Antibody variants against bacterial S-adenosylmethionine decarboxylase proenzyme

The site on bacterial S-adenosylmethionine decarboxylase proenzyme posed a problem of mixed chemistry. Small nonpolar side chains lay among acidic and basic ones, across helices, a strand and nearby loops. A binder had to cover the nonpolar surface without stranding those charges away from water or a partner.

Target sequence: MPRRRRLRGRVAATRPPSAPKRRHLGRHLLLDLYSCDRGVLSDVSAVEHVLVAAAKATGARVVDVVFHAFSPHGVSGVVVIAESHLSIHTWPEFRFASVDIFTCGTTVDPWKARAVLRRGFKAKRVEAQEIGRGAGPY

Starting antibody Fv: VH: QVQLVQSGAEVKKPGASVKVSCKASGYTSTSDIINWVRQAPGQGLEWMGEIYFGIGLEYYDEKFQGRVTMTRDTSISTAYMELSRLRSDDTAVYYCARDTTRRKLKDAYWGQGTTVTVSS VL: DIQMTQSPSFLSASVGDRVTITCRASQSVFLMLAWYQQKPEKAPKRLIYKASKLQSGVPSRFSGSGSGTEFTLTISSLQPEDFATYYCQQYSGVPKTFGQGTKLEIK

Backbone model:
Amino acid sequence: MPRRRRLRGRVAATRPPSAPKRRHLGRHLLLDLYSCDRGVLSDVSAVEHVLVAAAKATGARVVDVVFHAFSPHGVSGVVVIAESHLSIHTWPEFRFASVDIFTCGTTVDPWKARAVLRRGFKAKRVEAQEIGRGAGPY
Amino acid sequence: QVQLVQSGAEVKKPGASVKVSCKASGYTSTSDIINWVRQAPGQGLEWMGEIYFGIGLEYYDEKFQGRVTMTRDTSISTAYMELSRLRSDDTAVYYCARDTTRRKLKDAYWGQGTTVTVSS
Amino acid sequence: DIQMTQSPSFLSASVGDRVTITCRASQSVFLMLAWYQQKPEKAPKRLIYKASKLQSGVPSRFSGSGSGTEFTLTISSLQPEDFATYYCQQYSGVPKTFGQGTKLEIK
Repeated sequence: MPRRRRLRGRVAATRPPSAPKRRHLGRHLLLDLYSCDRGVLSDVSAVEHVLVAAAKATGARVVDVVFHAFSPHGVSGVVVIAESHLSIHTWPEFRFASVDIFTCGTTVDPWKARAVLRRGFKAKRVEAQEIGRGAGPY
Repeated sequence: QVQLVQSGAEVKKPGASVKVSCKASGYTSTSDIINWVRQAPGQGLEWMGEIYFGIGLEYYDEKFQGRVTMTRDTSISTAYMELSRLRSDDTAVYYCARDTTRRKLKDAYWGQGTTVTVSS
Repeated sequence: DIQMTQSPSFLSASVGDRVTITCRASQSVFLMLAWYQQKPEKAPKRLIYKASKLQSGVPSRFSGSGSGTEFTLTISSLQPEDFATYYCQQYSGVPKTFGQGTKLEIK
């Protein structure tokens, strides 16, 4: 058995030595919602209301909303918040929704949206991943 | 055509509770937001809170936190607002209103109001 | 909480006048502002949403403008049925808050 190995070559880093920044400009929470209620996912008003409620749960303030229902089914929308946005696309035919929440600053916690989204869409399973965005240097 | 019909007027003593109902007739969708707004005699409008009818999530003005409970029964298209530990300054007309302000809208609907009088 | 301040609190005007009511927010509410009309002993009626969008069935003499912290409701030619109290409301955050109202009296 090979000896315990450290990560060899943490992927060819493209880092010039002059850039000391290691923090990100924003947090991007990606959520995949499985086994949702098909009726809710098809209803543009319902989708808007759930996403706005989720935005409020993060502590964000709503700036604007835009939602569109597709033929024959599916909804896309965006909730613009003071710290960036939330967006969604629904696939009622697969009982699935894809949500992303991009936040900046420290007053908004995107993870508080997860319970609201799960409850509002009646999702049986939620997979979530947070990604840092805008790592320096610039 | 949608109407919001509220329960009748109530007279209460200080320390009691009141529960006001708001039934949507002629419309069965559960995707609405129901707002509760009160107006004391001769005063302006005061937002108390909202309930997302479909998901059952509530937001309250902090001023009422701990005294107000907003609920709904989706099977009869009815929202409820209960206010406890009543005081004389809770005397007001209480309205429910369907909130449609977030995007291109159907007409907004308000209930007829429920007068609650709190007196000793 | 976001405070909403209306001016004037009382306004007297003649039929045919152009009337302007203003609303100031203590912090930005972006475009998330509505205007309501309330007649005595009646429920309020929404006139304007999203700062400038006219509610269906509302006469075109009503218009709204502004963004951020300052907003205006205009009645271009006042009619006798416009006697009412007018409220602005922000709905950008929680709690949603109303202005204190502007009572419009017709001379």

Numbering ran sequentially along each chain. Binder residues are marked heavy or light, and all others belong to the target. Every structure, and every gain, loss or tie, was a computational estimate and not a measurement.

The first mutant changed F to S at light position 30, in CDR-L1, where the ring lay against R61, V63 and A82. The mutation made predicted binding weaker than that of the starting design, which remained the running best. No reliable pose emerged, but serine was probably too small and polar to cover that patch.

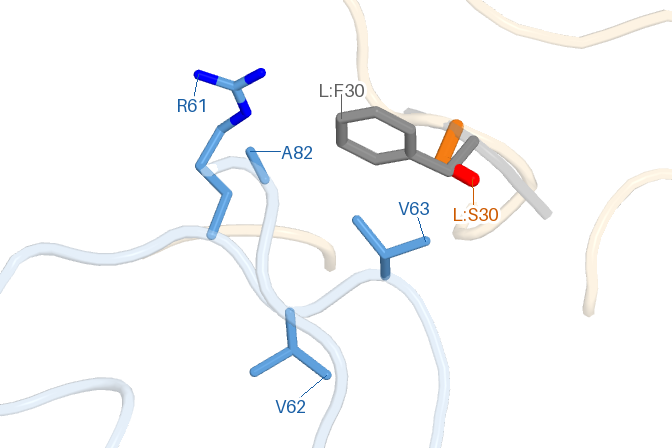
F to S at light position 30, with the old side chain gray, the new one orange, and target R61, V62, V63 and A82 blue. These views use one predicted model apiece and draw its polar contacts as dashes; some don't hold up in repeat predictions, and the text doesn't count them.

The same ring, on the same patch, was next changed from F to E. Carrying this mutation, the binder was predicted to bind far worse than the running best. Its placement was uncertain. Any attraction to R61 apparently failed to repay the cost of losing the ring and putting a charge beside V63 and A82.

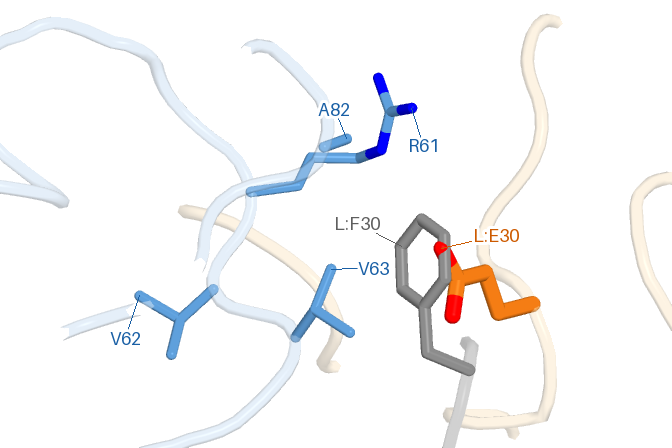
F to E at light position 30, with target R61, V62, V63 and A82.

E to D at heavy position 50, in CDR-H2, altered the residue that formed a salt bridge with K56. This mutant was computed to bind the target worse. It gave no dependable structure, though with the charge preserved, the shorter reach of aspartate was the likely cause.

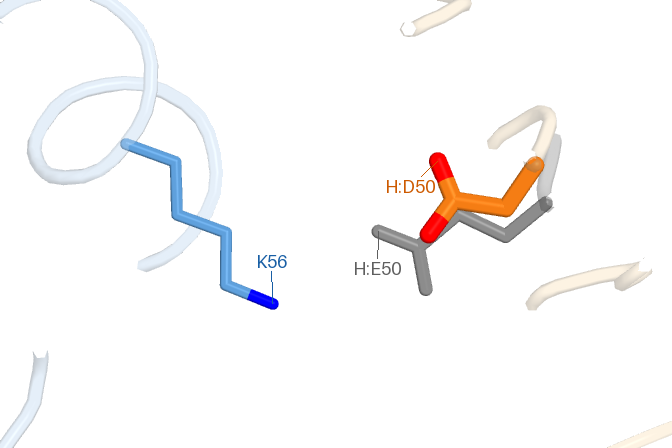
E to D at heavy position 50, with target K56.

M to L at light position 32 replaced a side chain resting on V62 and V63. Next to the running best, the mutant was predicted to bind worse. Its contacts could not be assigned with confidence. Branched leucine may have fitted the valines less easily than flexible methionine.

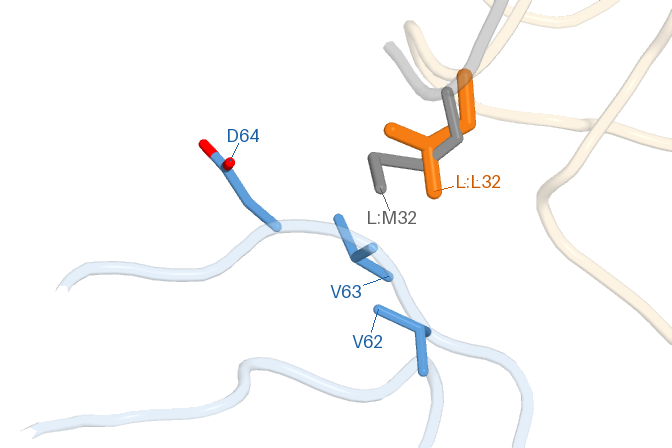
M to L at light position 32, with target V62, V63 and D64.

L to M at light position 31 changed a residue that only grazed V63. For this mutant, the modelled strength of binding persisted, and the starting design was kept. Methionine stayed just as marginal, suggesting that the position contributed little.

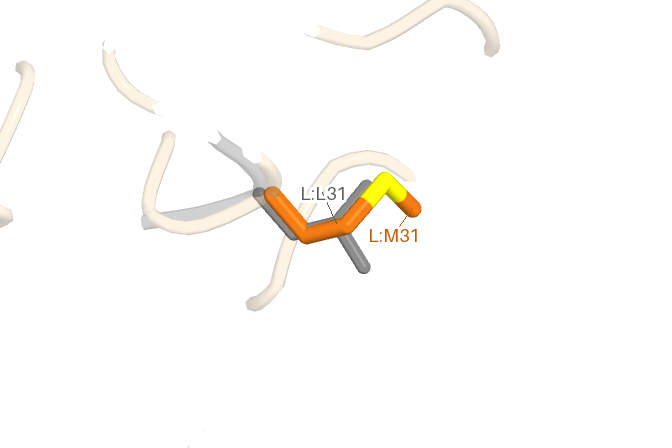
L to M at light position 31, with no target residue close enough to be drawn.

S to N at heavy position 31, in CDR-H1, replaced a serine that touched S45 and A46 and hydrogen-bonded through its backbone to H49. Under this mutation, predicted affinity went up sharply, and the mutant became the running best. Asparagine kept those contacts, hydrogen-bonded to S45 and leaned on H49. Elsewhere, heavy Y52 reached V52 and the heavy G54 backbone bonded to H49, while heavy I33 eased off H49, heavy I55 off G120 and light M32 off V62. The longer polar side chain may have helped seat the loops on the helix in this particular background.

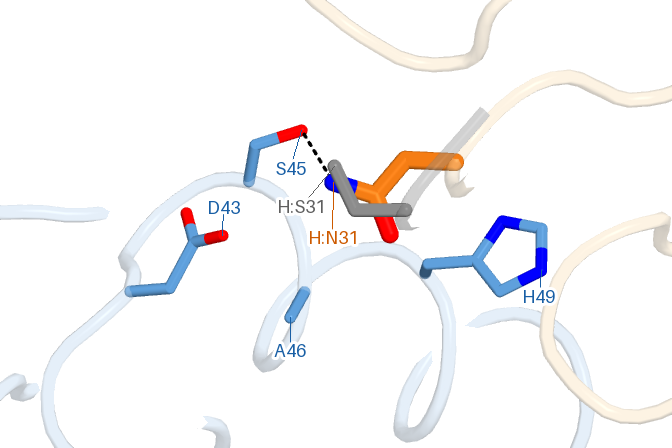
S to N at heavy position 31, with target D43, S45, A46 and H49.

I to V at heavy position 33 shortened a residue that now only brushed H49. The mutation made computed binding weaker and was dropped. Valine did settle against H49, and some contacts formed elsewhere, but heavy N31 lost its bond to S45 and its packing on H49, and heavy Y52 left V52. Those losses plausibly outweighed the gains.

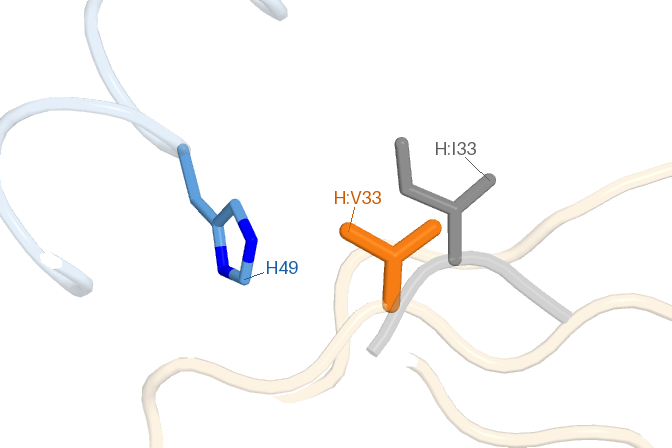
I to V at heavy position 33, with target H49.

R to L at heavy position 102, in CDR-H3, replaced an arginine lying against E48. Carrying it, the binder was predicted to bind better than the running best, and took its place. Leucine covered V52 and V65, and its backbone hydrogen-bonded to E48. Among other shifts, heavy T101 met S45 and heavy N31 gave up its bond to that serine. Burial of the valines under a nonpolar side chain was the likely benefit.

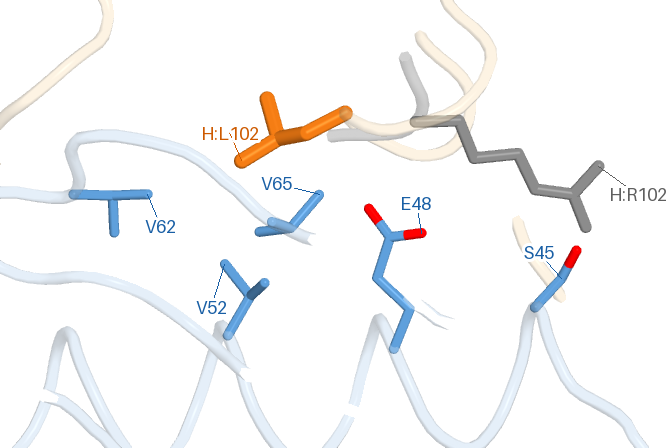
R to L at heavy position 102, with target S45, E48, V52, V62 and V65.

V to L at light position 94, in CDR-L3, enlarged a residue in contact with K56. The mutant was modelled to bind the target about as well and was not kept. Leucine met the same lysine, and its extra carbon seemed to find nothing more to cover.

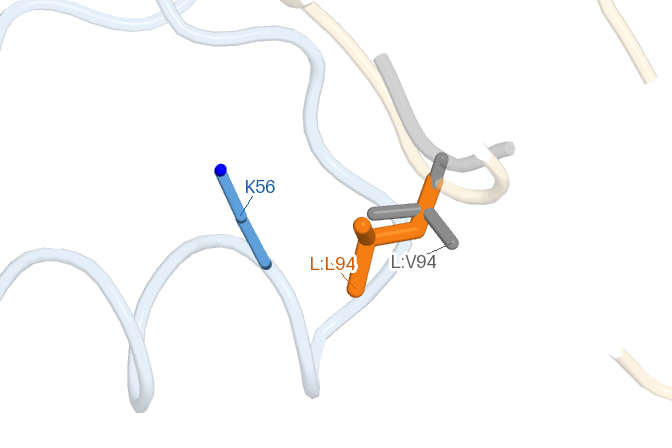
V to L at light position 94, with target K56.

S to I at light position 92 replaced a serine that hydrogen-bonded to the V62 backbone through both its hydroxyl and its own backbone. Next to the running best, this mutant was predicted to bind better, and it was carried forward. Isoleucine retained the backbone bond and lay against R61, whose aliphatic stretch probably repaid the lost hydroxyl. Heavy-chain contacts also rearranged, with heavy Y52 gaining V52 and K56 and heavy N31 losing a bond to D43.

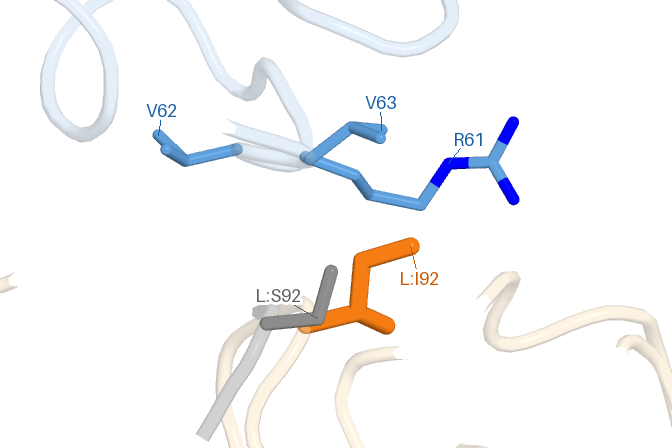
S to I at light position 92, with target R61, V62 and V63.

Y to Q at heavy position 52 exchanged a ring that spanned H49, V52, A53 and K56. For this mutant, the computed strength of binding shrank greatly, so tyrosine stayed. No trustworthy pose was found. Glutamine presumably could not supply a broad, flat surface against the helix.

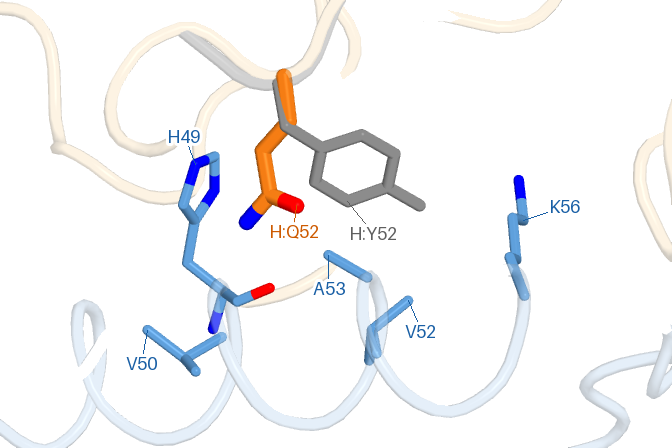
Y to Q at heavy position 52, laid onto the earlier design's pose, with target H49, V50, V52, A53 and K56.

N to S at heavy position 31 restored the starting residue where asparagine touched S45, A46 and H49. Under this mutation, predicted affinity held steady, and asparagine was retained. Serine touched S45 and H49, kept the backbone bond to H49 and hydrogen-bonded to the A46 backbone. The earlier advantage of asparagine thus seemed to depend on context, perhaps because its bond to S45 had since disappeared.

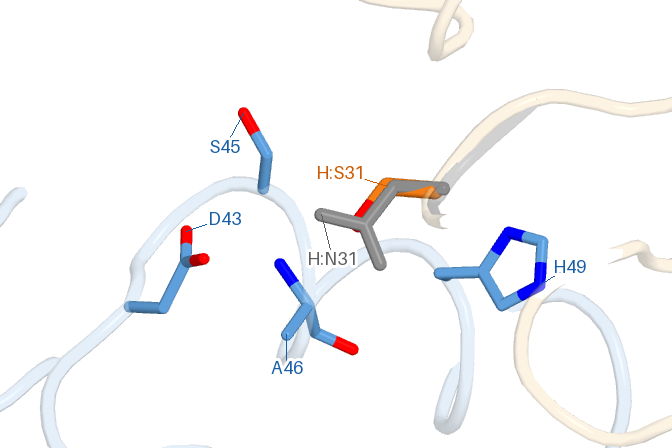
N to S at heavy position 31, with target D43, S45, A46 and H49.

D to Y at heavy position 32 changed a residue that scarcely reached H49. The mutation made modelled binding no different, and the running best stood. Tyrosine was equally peripheral, which probably explained the tie, while heavy N31 traded its backbone bond to H49 for a bond to D43.

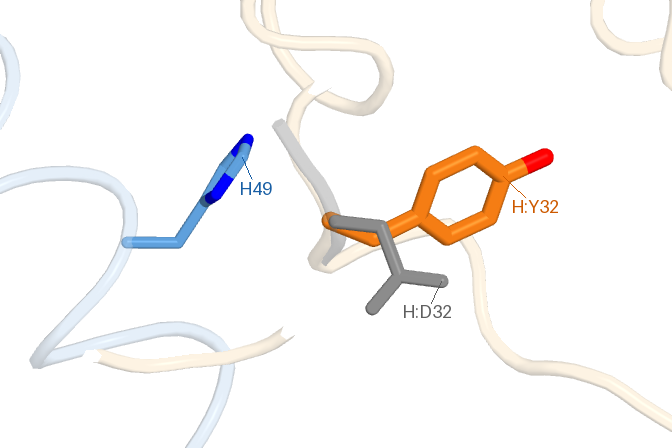
D to Y at heavy position 32, with target H49.

E to Y at heavy position 50 put a ring in place of the salt-bridge partner of K56. Carrying it, the binder was expected to bind far worse than the running best. The complex could not be modelled confidently. Lost charge and added bulk could both have contributed.

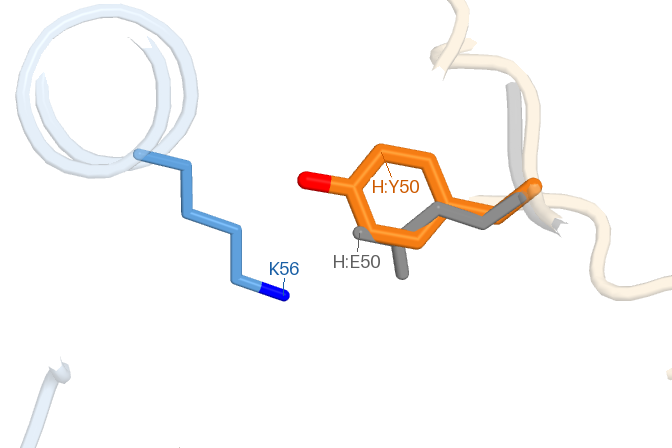
E to Y at heavy position 50, laid onto the earlier design's pose, with target K56.

D to L at heavy position 32 revisited the aspartate at the fringe of H49. This mutant was predicted to bind the target about as well and was set aside. Leucine hardly met H49, heavy N31 made the same trade as before, and heavy I55 touched G120. With acidic, aromatic and aliphatic residues all tolerated, this side chain appeared to matter little.

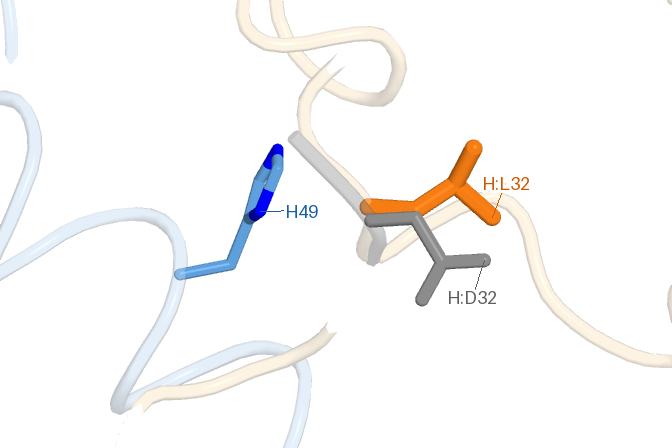
D to L at heavy position 32, with target H49.

I to F at light position 92 replaced the residue that rested on R61 and paired backbones with V62. Next to the running best, the mutant was computed to bind far worse. The ring touched R61, V62 and A82, but the backbone bond was gone, and heavy I55 lost V50 and R119. Its bulk probably pushed the backbones apart, a cost that wider packing did not cover.

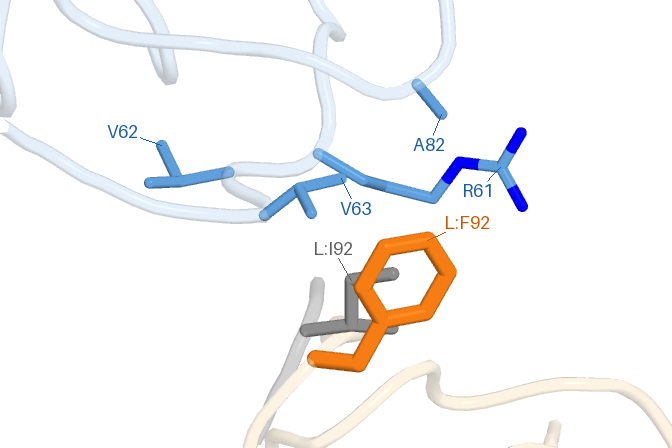
I to F at light position 92, with target R61, V62, V63 and A82.

L to R at heavy position 102 returned arginine to where leucine covered V52 and V65 and bonded through its backbone to E48. For this mutant, the predicted strength of binding shrank greatly. Arginine formed a salt bridge with E48, but the valine contacts and backbone bond vanished. The pose shifted, taking heavy Y52 off K56 and heavy I55 off V50 and R119. As in the opposite mutation, nonpolar cover seemed worth more here than a complementary charge.

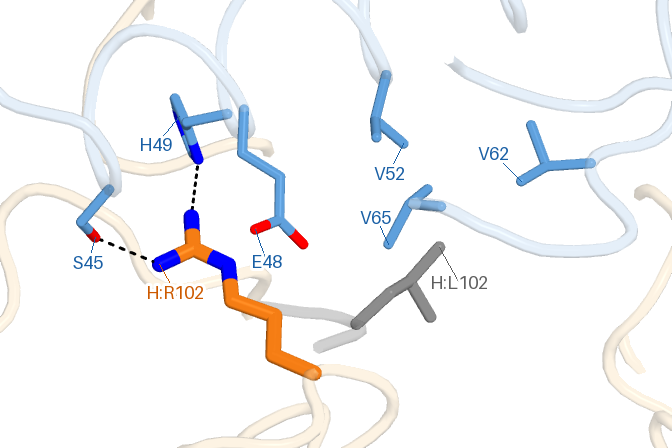
L to R at heavy position 102, with target S45, E48, H49, V52, V62 and V65.

The best design overall carried S to N at heavy position 31, R to L at heavy position 102 and S to I at light position 92. It had a confidently modelled interface and was predicted to bind far better than the start.

Final sequence: VH: QVQLVQSGAEVKKPGASVKVSCKASGYTSTNDIINWVRQAPGQGLEWMGEIYFGIGLEYYDEKFQGRVTMTRDTSISTAYMELSRLRSDDTAVYYCARDTTLRKLKDAYWGQGTTVTVSS VL: DIQMTQSPSFLSASVGDRVTITCRASQSVFLMLAWYQQKPEKAPKRLIYKASKLQSGVPSRFSGSGSGTEFTLTISSLQPEDFATYYCQQYIGVPKTFGQGTKLEIK

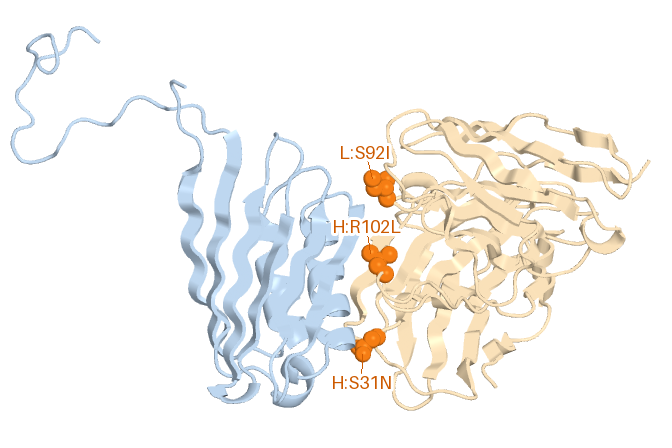
The final complex, with the target pale blue, the binder pale orange and the side chains that differ from the start as orange spheres.

Taken together, the predictions favored nonpolar side chains of fitting shape: tyrosine at heavy 52 across the helix, leucine at heavy 102 over V52 and V65, phenylalanine at light 30 over V63 and A82, and methionine at light 32 on V63. At light 92 they favored isoleucine, which reached R61 while preserving the backbone bond to V62. K56 was best served by the charge and length of glutamate at heavy 50. Isoleucine was preferred to valine at heavy 33, and heavy 31 accepted either asparagine or serine once the other mutations were present. Heavy 32, light 31 and light 94 tolerated what was tried. The predictions disfavored polar replacements for the contacting rings, a shorter or aromatic residue at heavy 50, arginine at heavy 102 and a bulky ring at light 92.